The starting design is an antibody variable fragment directed at an Hpt domain-containing protein from a Lachnospiraceae bacterium.

Target sequence: MSDRLFRESDGIDEDTCLSMYDNSYDFYKLVLESFMNDMEKAVNGMKEHFAAEDAENYRIFVHGLKGVGGSAGATHLVEMATQSNALIKEGKWEEAAKFHEPIINELERLREIIPERIRSHTGQ

Starting design: VH: EVQLVESGGGLVQPGGSLRLSCAASGFNIRNVILHWVRQAPGKGLEWVAYIAALVSYTSYADSVKGRFTISADTSKNTAYLQMNSLRAEDTAVYYCARLPQPTRGGEPSAYWGQGTLVTVSS VL: DIQMTQSPSSLSASVGDRVTITCRASQSVSKRLAWYQQKPGKAPKLLIYSASNLQSGVPSRFSGSGSGTDFTLTISSLQPEDFATYYCQQLYSEPFTFGQGTKVEIK

Folding the sequences together gives this model.
């Protein structure tokens, strides 16, 4: 029986994450909670350094999103963060900056969705 | 085969310190919640702490908060319980354990070590 | 903290008896309740998880029921190997408290 945390439309690869975490919902919820804290820090750091056009400090936050997003199953976020990080490393700030709004929008979308899914999830 | 083996117990004076180890095999401690549970001689079970090493998350019972620290060395697949400012009421057998939890499509993984005795006495 | 109260604290029974042990939580723990058996000098052994699900390898004479605050462990026909101490544990919220235990002794 399906006892999923996320709907298909949420854009979270729950299946891959649970396979890594011994199918444990309790452990995955801790990962998601940690991701929520990291997302809040990333949104603030990215906005600050984007406004200052500080590419190297901006990249530090974007790079961190690849790791924590991967652990949480946020595949669209990881894809965008990976491209932005690579472009900054190549010195292509203007191209990387085009990912700023999509990344912020995805982070804010996930910040609304994830707590609700955790709260509404019934343990079996 | 999953195994948990505690070690490091012994006799210690009040106010002293001791570090317990929990050597794990058959799974990666980085990807699970690992618990310490204790049992005073002739008494019931008391939950002490857990660690989720992947996210550096820890939690403690109020009775040990500020005195005990749970940690993990994932390269050795081993968890630790550092116990400071020990009191007579900390005398117990200490178990490391994986406790039952909701799982996708399967039975929970529940495993206990053999325990290691800590005696806090003058 | 959620307090878990077991009843009775001890009981004497004969082989073949039906044994019932209760566990009451001070607030709802949904179905996040486990039952353990422990014999002297040994680590606890999981019997029941999620209030009513029998752990693999545990005899079918063991059963669990309940949700919320009131839970029951039943042994339908007590066997010689069932003389032990039984604990409930809530896994709903930290700290993950245990009941005080129920010792089942031979009459």
């Amino acid at each position: 029986m399906s006892d999923r945390l996320f709907r298909e439309s949420d854009g979270i690869d729950e299946d891959t994450c649970l396979s890594m975490y011994d199918n444990s919902y309790d452990f995955y919820k801790l990962v998601l909670e940690s991701f929520m804290n990291d997302m809040e820090k990333a949104v603030n750091g990215m906005k600050e350094h984007f406004a200052a056009e500080d590419a190297e400090n901006y990249r530090i936050f974007v790079h961190g999103l690849k790791g924590v997003g991967g652990s949480a199953g946020a595949t669209h976020l990881v894809e965008m963060a990976t491209q932005s990080n690579a472009l900054i490393k190549e010195g292509k700030w203007e191209e990387a900056a085009k990912f700023h709004e999509p990344i912020i929008n995805e982070l804010e979308r996930l910040r609304e969705i994830i707590p609700e899914r955790i709260r509404s999830h019934t343990g079996q | 085969e999953v195994q948990l083996v505690e070690s490091g117990g012994g006799l210690v004076q009040p106010g002293g310190s001791l570090r317990l180890s929990c050597a794990a095999s058959g799974f990666n401690i980085r990807n699970v919640i690992l618990h310490w549970v204790r049992q005073a001689p002739g008494k019931g079970l008391e939950w002490v702490a857990y660690i989720a090493a992947l996210v550096s998350y820890t939690s403690y019972a109020d009775s040990v908060k500020g005195r005990f620290t749970i940690s993990a060395d994932t390269s050795k697949n081993t968890a630790y319980l550092q116990m400071n400012s020990l009191r007579a009421e900390d005398t117990a057998v200490y178990y490391c354990a994986r406790l039952p939890q909701p799982t996708r499509g399967g039975e929970p993984s529940a495993y206990w070590g053999q325990g290691t005795l800590v005696t806090v006495s003058s | 903290d959620i307090q878990m109260t077991q009843s009775p604290s001890s009981l004497s029974a004969s082989v073949g008896d039906r044994v019932t042990i209760t566990c009451r939580a001070s607030q709802s723990v949904s179905k996040r309740l486990a039952w353990y058996q422990q014999k002297p000098g040994k680590a606890p052994k999981l019997l029941i998880y999620s209030a009513s699900n029998l752990q693999s390898g545990v005899p079918s004479r063991f059963s669990g029921s309940g949700s919320g605050t009131d839970f029951t462990l039943t042994i339908s026909s007590l066997q010689p190997e069932d003389f032990a101490t039984y604990y409930c544990q809530q896994l709903y919220s930290e700290p993950f408290t245990f009941g005080q235990g129920t010792k089942v002794e031979i009459k």

Residues are numbered sequentially along each chain, without an antibody numbering scheme. All structures and outcomes here are computed predictions, and none has been checked by experiment.

Heavy-chain I33 in CDR-H1 and Y50, A52, L54, V55 and Y57 in CDR-H2 cover a largely nonpolar target surface around Y21, F27, L30 and V31. CDR-H3 meets a more polar stretch, where heavy-chain R98 forms a salt bridge with target D22 and heavy-chain R104 forms one with target D15. Light-chain R32 pairs with target D26. Each candidate is made from, and compared with, the parent sequence, meaning the best design up to that point.

## Candidate 1

The heavy-chain replacements are V to E at position 32, L to F at position 54 and R to T at position 104. V32 grazes target F27, and L54 packs against target Y21 and F27. R104 pairs with target D15, hydrogen-bonds to D15, S19 and N23, and lies against L18, N23 and Y25.

The combination is predicted to be very harmful, and no reliable pose emerges. Threonine lacks arginine's reach and charge, a plausible cause, although the other replacements may contribute.

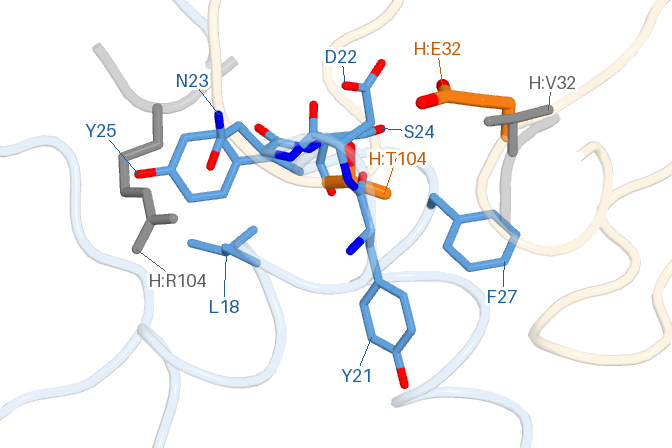
Heavy-chain R to T at position 104 and V to E at position 32, overlaid on the parent pose near target Y21, N23 and F27, with old side chains gray, new ones orange and target residues blue. In every panel, a dashed line is a polar contact in that particular model; only those that persist from model to model count as bonds in the text.

## Candidate 2

Here the heavy chain takes Y to V at position 57 and R to W at position 104. Y57 rests on target L30, while R104 holds its polar network around target D15.

A large harmful effect is predicted, with no dependable placement of the antibody. Tryptophan offers bulk but cannot form a salt bridge, which may matter more than the smaller residue at position 57.

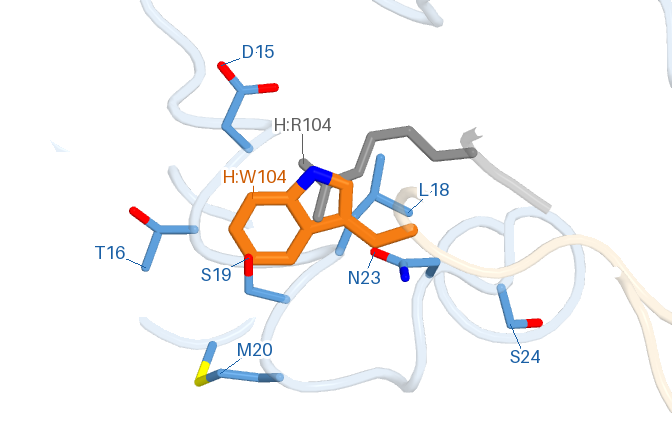
Heavy-chain R to W at position 104, overlaid on the parent pose beside target D15, L18, S19 and N23.

## Candidate 3

Heavy-chain V to T at position 55 and Y to R at position 57 accompany light-chain R to K at position 32. The original residues contact target V31 and S34, L30, and D26, respectively.

This set is predicted to be harmful. Heavy-chain T55 keeps valine's contacts and N31 gains packing on target M20, but heavy-chain R57 only brushes target L30 and E33. Light-chain K32 loses the salt bridge, just reaching target D26 and Q124. The weakened contacts could explain the decline, though candidate-wide changes cannot be assigned to one residue.

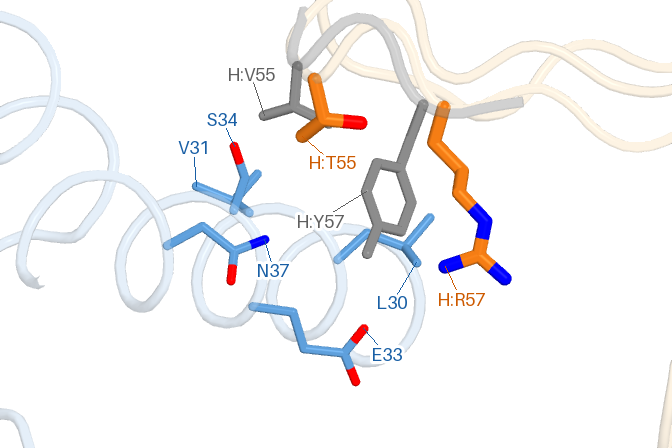
Heavy-chain V to T at position 55 and Y to R at position 57, with target L30, V31, E33 and S34.

## Candidate 4

The heavy chain receives R to F at position 30, Y to F at position 57 and T to L at position 103. R30 lightly touches target F27, Y57 packs on target L30, and T103 on target N23.

Together they are predicted to be strongly harmful, leaving the pose uncertain. None removes a salt bridge to the target, and the original contacts do not explain so large a loss.

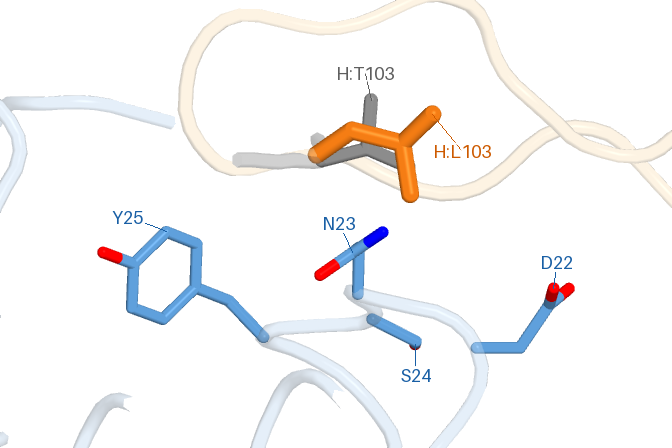
Heavy-chain T to L at position 103, with target D22, N23, S24 and Y25.

## Candidate 5

The sole replacement is V to L at position 55 of the heavy chain, where valine sits against target V31 and S34.

Though chemically conservative, it is predicted to be very harmful. Leucine packs on target L30 and V31 and gives up S34. The site probably suits a compact side chain, so preserving hydrophobicity is not enough.

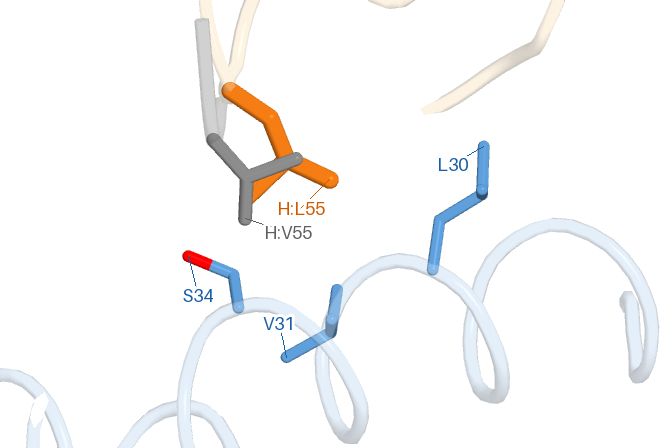
Heavy-chain V to L at position 55, with target L30, V31 and S34.

## Candidate 6

This candidate combines heavy-chain Y to S at position 57 and T to I at position 103 with light-chain R to S at position 32. These positions contact target L30, N23 and D26, respectively.

The combination is predicted to be harmless, with no clear gain. Heavy-chain I103 still packs on target N23, heavy-chain S57 hardly reaches target L30, and light-chain S32 has no lasting contact. Elsewhere in the heavy chain, V55 gains target L30 and Q101 hydrogen-bonds to target D26, while P102 loses target G123 and S109 its bond to target D22. The gains may offset the losses; neither the tyrosine nor the light-chain salt bridge appears indispensable.

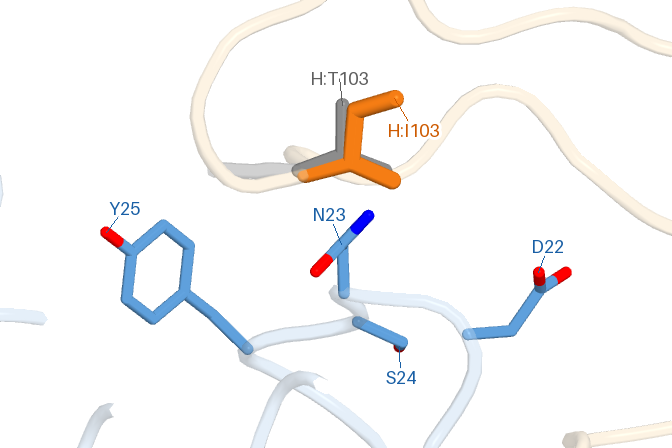
Heavy-chain T to I at position 103, with target D22, N23, S24 and Y25.

## Candidate 7

Heavy-chain R to D at position 98 changes the residue that forms a salt bridge with target D22.

The reversal is predicted to be severely harmful, and the complex has no trustworthy pose. An acid facing another acid would likely turn attraction into repulsion.

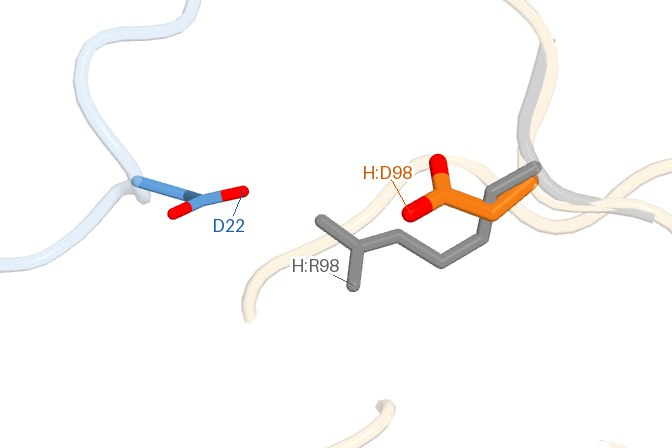
Heavy-chain R to D at position 98, overlaid on the parent pose beside target D22.

## Candidate 8

The replacement is V to I at position 32 of the heavy chain, where valine makes only slight contact with target F27.

It is predicted to be harmless, leaving the result essentially unchanged. Isoleucine skims target D22 and F27, apparently too peripheral for its extra carbon to matter.

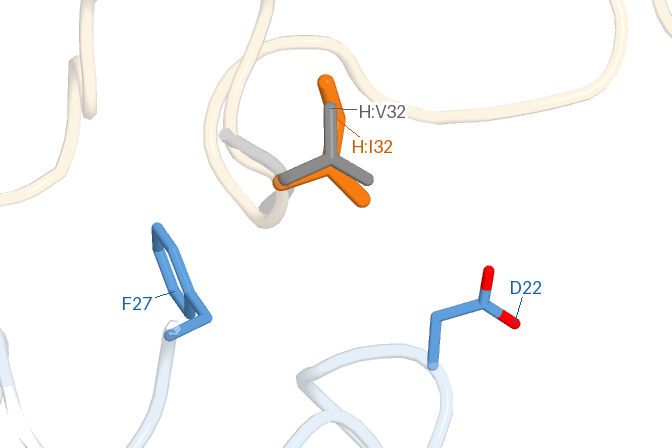
Heavy-chain V to I at position 32, with target D22 and F27.

## Candidate 9

Heavy-chain R to L at position 104 is made alone. The arginine links target D15, S19 and N23 while packing on L18 and Y25.

On its own, this is predicted to be highly harmful, and no reliable pose remains. Leucine could supply nonpolar packing but no side-chain hydrogen bonds or charge. Losing those interactions may also be enough to explain candidates 1 and 2.

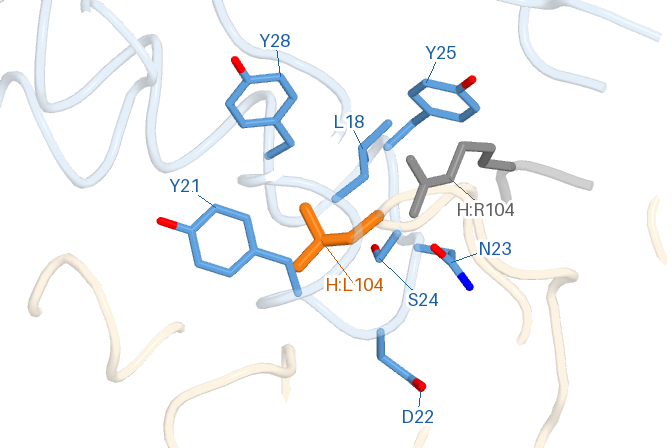
Heavy-chain R to L at position 104, overlaid on the parent pose near target L18, N23 and Y25.

## Candidate 10

The heavy chain takes N to F at position 31. The asparagine lies at the fringe of target M20, Y21 and F27.

The replacement is predicted to be helpful, and this candidate becomes the parent sequence. Heavy-chain F31 packs against target M20 and Y21. An aromatic ring probably covers the methionine and tyrosine better than a short polar amide does.

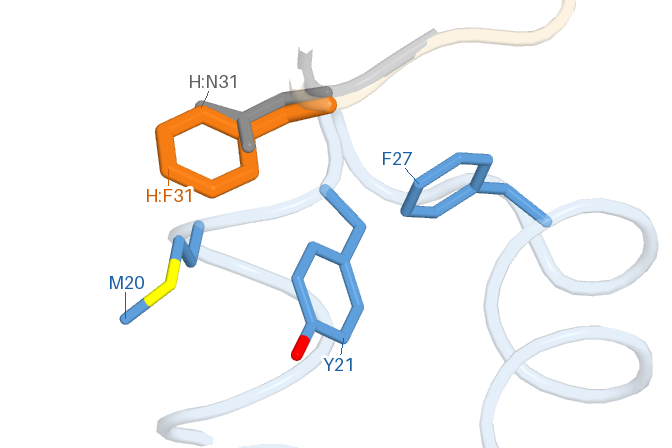
Heavy-chain N to F at position 31, with target M20, Y21 and F27.

## Candidate 11

Heavy-chain L to V at position 54 and T to S at position 103 join light-chain S to Y at position 30. Heavy-chain L54 packs on target Y21 and F27, heavy-chain T103 on target N23, and light-chain S30 grazes target Q124.

The set is predicted to be very harmful, with no well-defined pose. Shortening L54 could leave a gap beside the target's aromatic rings, but the effects cannot be separated.

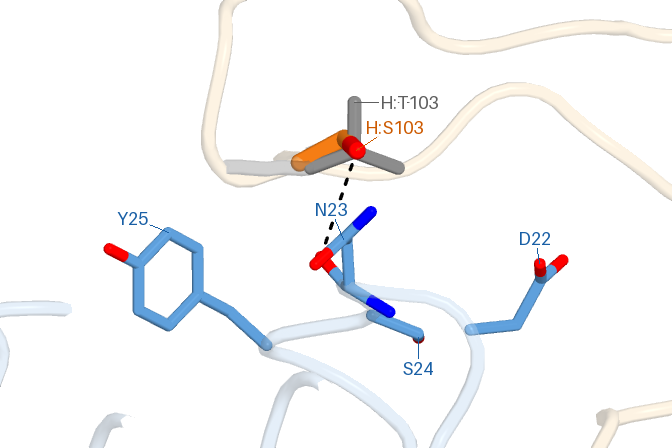
Heavy-chain T to S at position 103, with target D22, N23, S24 and Y25.

## Candidate 12

The heavy-chain replacements are F to W at position 31, Y to L at position 50 and V to H at position 55. The outgoing residues pack on target M20 and Y21, L30, and V31 and S34, respectively.

Their joint effect is predicted to be strongly harmful, and the antibody cannot be placed reliably. Histidine may crowd position 55, as leucine seems to, although the other replacements also alter the nonpolar interface.

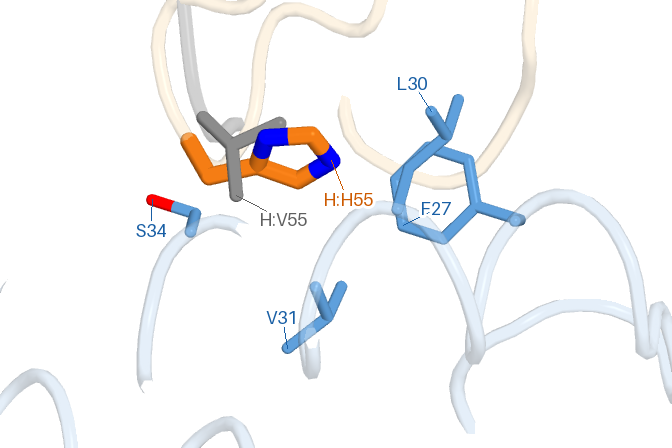
Heavy-chain V to H at position 55, with target F27, L30, V31 and S34.

## Candidate 13

The heavy chain receives Y to K at position 57 and Q to Y at position 101. In this parent sequence, Y57 packs on target L30 and S34 and hydrogen-bonds to N37 and the S34 backbone. Q101 hydrogen-bonds to target S24 and packs on D26.

The pair is predicted to be helpful and is carried forward. Heavy-chain K57 retains only target L30, while Y101 packs on target S24 and D26 and hydrogen-bonds to the side chain and backbone of D22. Heavy-chain V55 gains target L30, and T103 loses target N23. The new bonds to D22 may drive the gain, but neither replacement is tested alone.

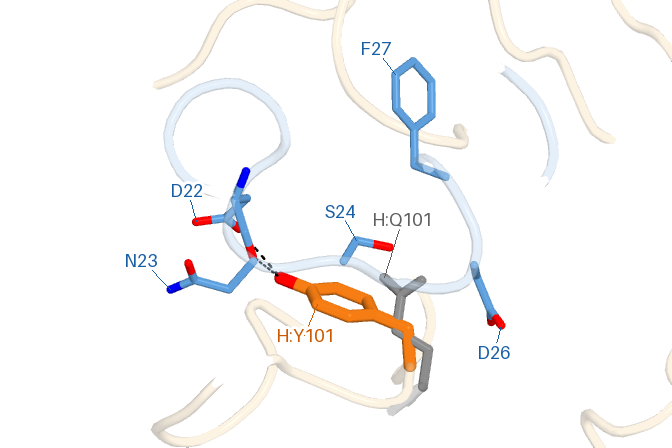
Heavy-chain Q to Y at position 101, with target D22, S24 and D26.

## Candidate 14

This candidate makes heavy-chain L to F at position 54, R to Q at position 98 and R to G at position 104. L54 contacts target Y21 and F27, R98 pairs with target D22, and R104 now touches target M1 alongside its earlier partners.

The prediction is that the set is severely harmful, with no credible pose. Removing the charges facing target D15 and D22 is the likely reason, consistent with candidates 7 and 9.

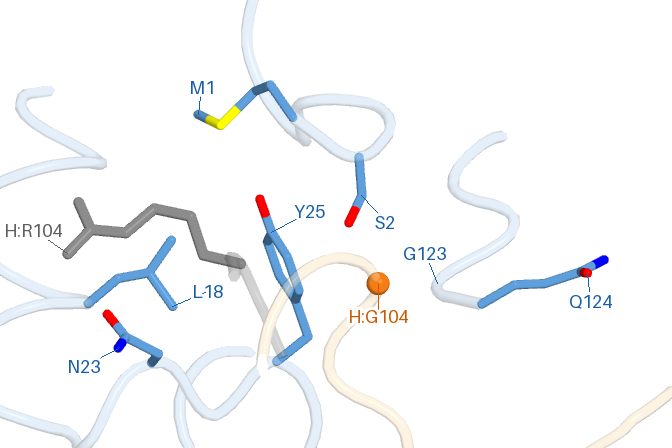
Heavy-chain R to G at position 104, overlaid on the parent pose near target M1, L18, N23 and Y25.

## Candidate 15

Heavy-chain Y to F at position 50 accompanies R to D at position 104. Y50 packs on target L30, and R104 engages target D15 and its neighbors.

The pair is predicted to be very harmful. The pose shifts, heavy-chain F50 meets target F27, and D104 has no stable contact. Heavy-chain F31 loses target M20, I33 loses target D26, and Y101 loses its bond to the target D22 backbone. Without its arginine, CDR-H3 probably no longer holds the antibody in register.

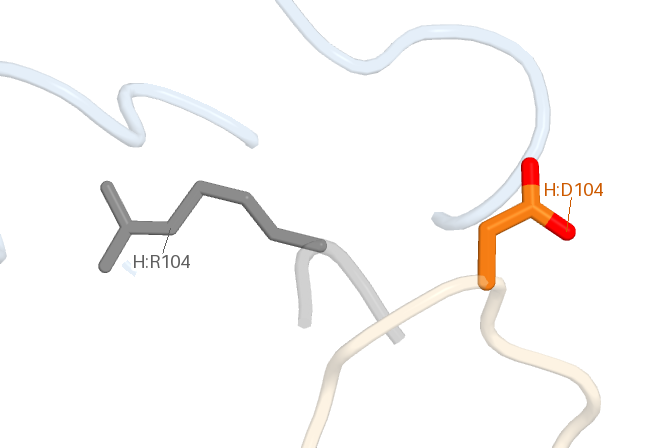
Heavy-chain R to D at position 104, with the parent antibody overlaid on the new pose and no target residue close enough to draw.

## Candidate 16

The heavy chain takes F to L at position 31 and I to F at position 33. F31 packs on target M20 and Y21, and I33 on target D26, F27 and L30.

These replacements are predicted to be harmless but bring no improvement, so the parent sequence stands. Heavy-chain L31 keeps only target Y21, while F33 retains isoleucine's partners. Heavy-chain T103 regains target N23, but Y50 loses target L30 and Y101 its bonds to target D22. The larger ring at position 33 may compensate for these losses.

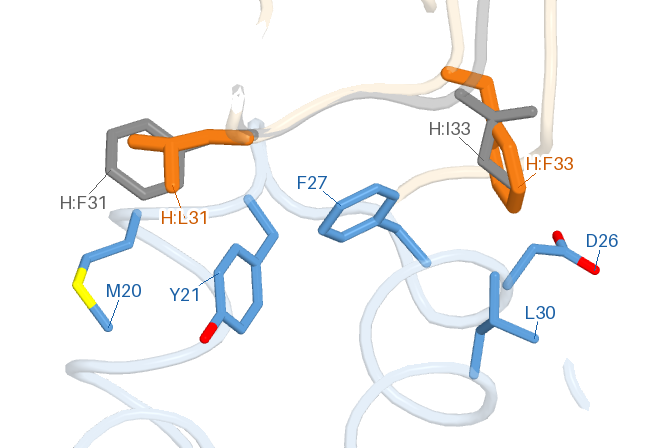
Heavy-chain I to F at position 33 and F to L at position 31, with target M20, Y21, D26, F27 and L30.

## Candidate 17

The heavy-chain replacements are Y to D at position 101, P to E at position 102 and S to K at position 109. Y101 bonds to target D22 and packs on S24 and D26. P102 makes a backbone hydrogen bond with target Y25 and packs on G123 and Q124, while S109 hydrogen-bonds to target D22.

This combination is predicted to be helpful and is adopted. Heavy-chain K109 packs on target D22 and forms a salt bridge with it. Heavy-chain D101 hydrogen-bonds to target S24 and still packs on S24 and D26, and T103 regains target N23. Heavy-chain E102 keeps the Y25 bond and adds one from its backbone, an option opened by replacing proline, to target D26. Both new acids lie near target D26, so the added bonds presumably outweigh some repulsion; no replacement can be credited individually.

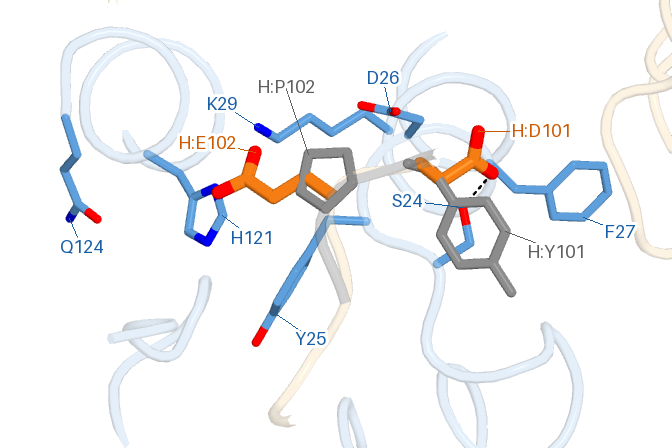
Heavy-chain P to E at position 102 and Y to D at position 101, with target S24, Y25 and D26.

## Final design and target preferences

Candidate 17 is the best design overall, predicted to be far better than the start and to have a confidently modelled interface. It carries heavy-chain F31, K57, D101, E102 and K109, with the light chain unchanged.

Final design: VH: EVQLVESGGGLVQPGGSLRLSCAASGFNIRFVILHWVRQAPGKGLEWVAYIAALVSKTSYADSVKGRFTISADTSKNTAYLQMNSLRAEDTAVYYCARLPDETRGGEPKAYWGQGTLVTVSS VL: DIQMTQSPSSLSASVGDRVTITCRASQSVSKRLAWYQQKPGKAPKLLIYSASNLQSGVPSRFSGSGSGTDFTLTISSLQPEDFATYYCQQLYSEPFTFGQGTKVEIK

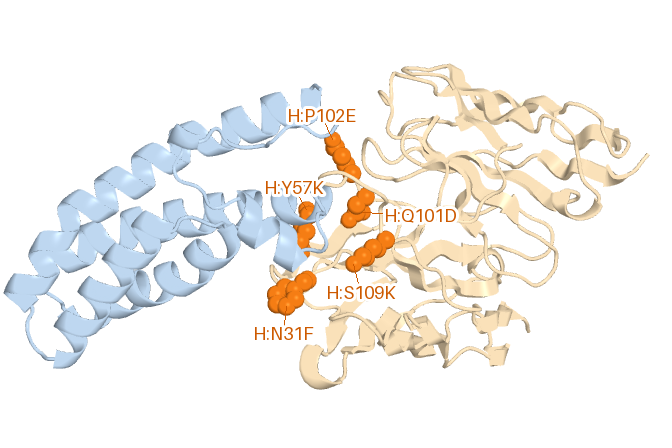
The final complex, with the target pale blue, the antibody pale orange and side chains that differ from the start as orange spheres.

The predictions favor positive charges facing target D15 and D22. Heavy-chain R104 combines reach, packing and hydrogen bonding, and every candidate lacking it fares much worse. Heavy-chain R98 should stay paired with target D22, with K109 as a plausible additional partner. Heavy-chain positions 101 and 102 suit residues that hydrogen-bond along target S24 to D26, and acids are tolerated there in the final combination.

On the nonpolar surface, the predictions favor phenylalanine at heavy-chain position 31 against target M20 and Y21, a hydrophobic residue at position 33 against F27 and L30, and compact valine at position 55 against V31 and S34. Heavy-chain Y50 and L54 are best retained, although their replacements appear only in combinations. Heavy-chain position 57 and light-chain position 32 seem more flexible. The main things to avoid are removing heavy-chain R104, placing an acid at heavy-chain position 98 and enlarging heavy-chain V55.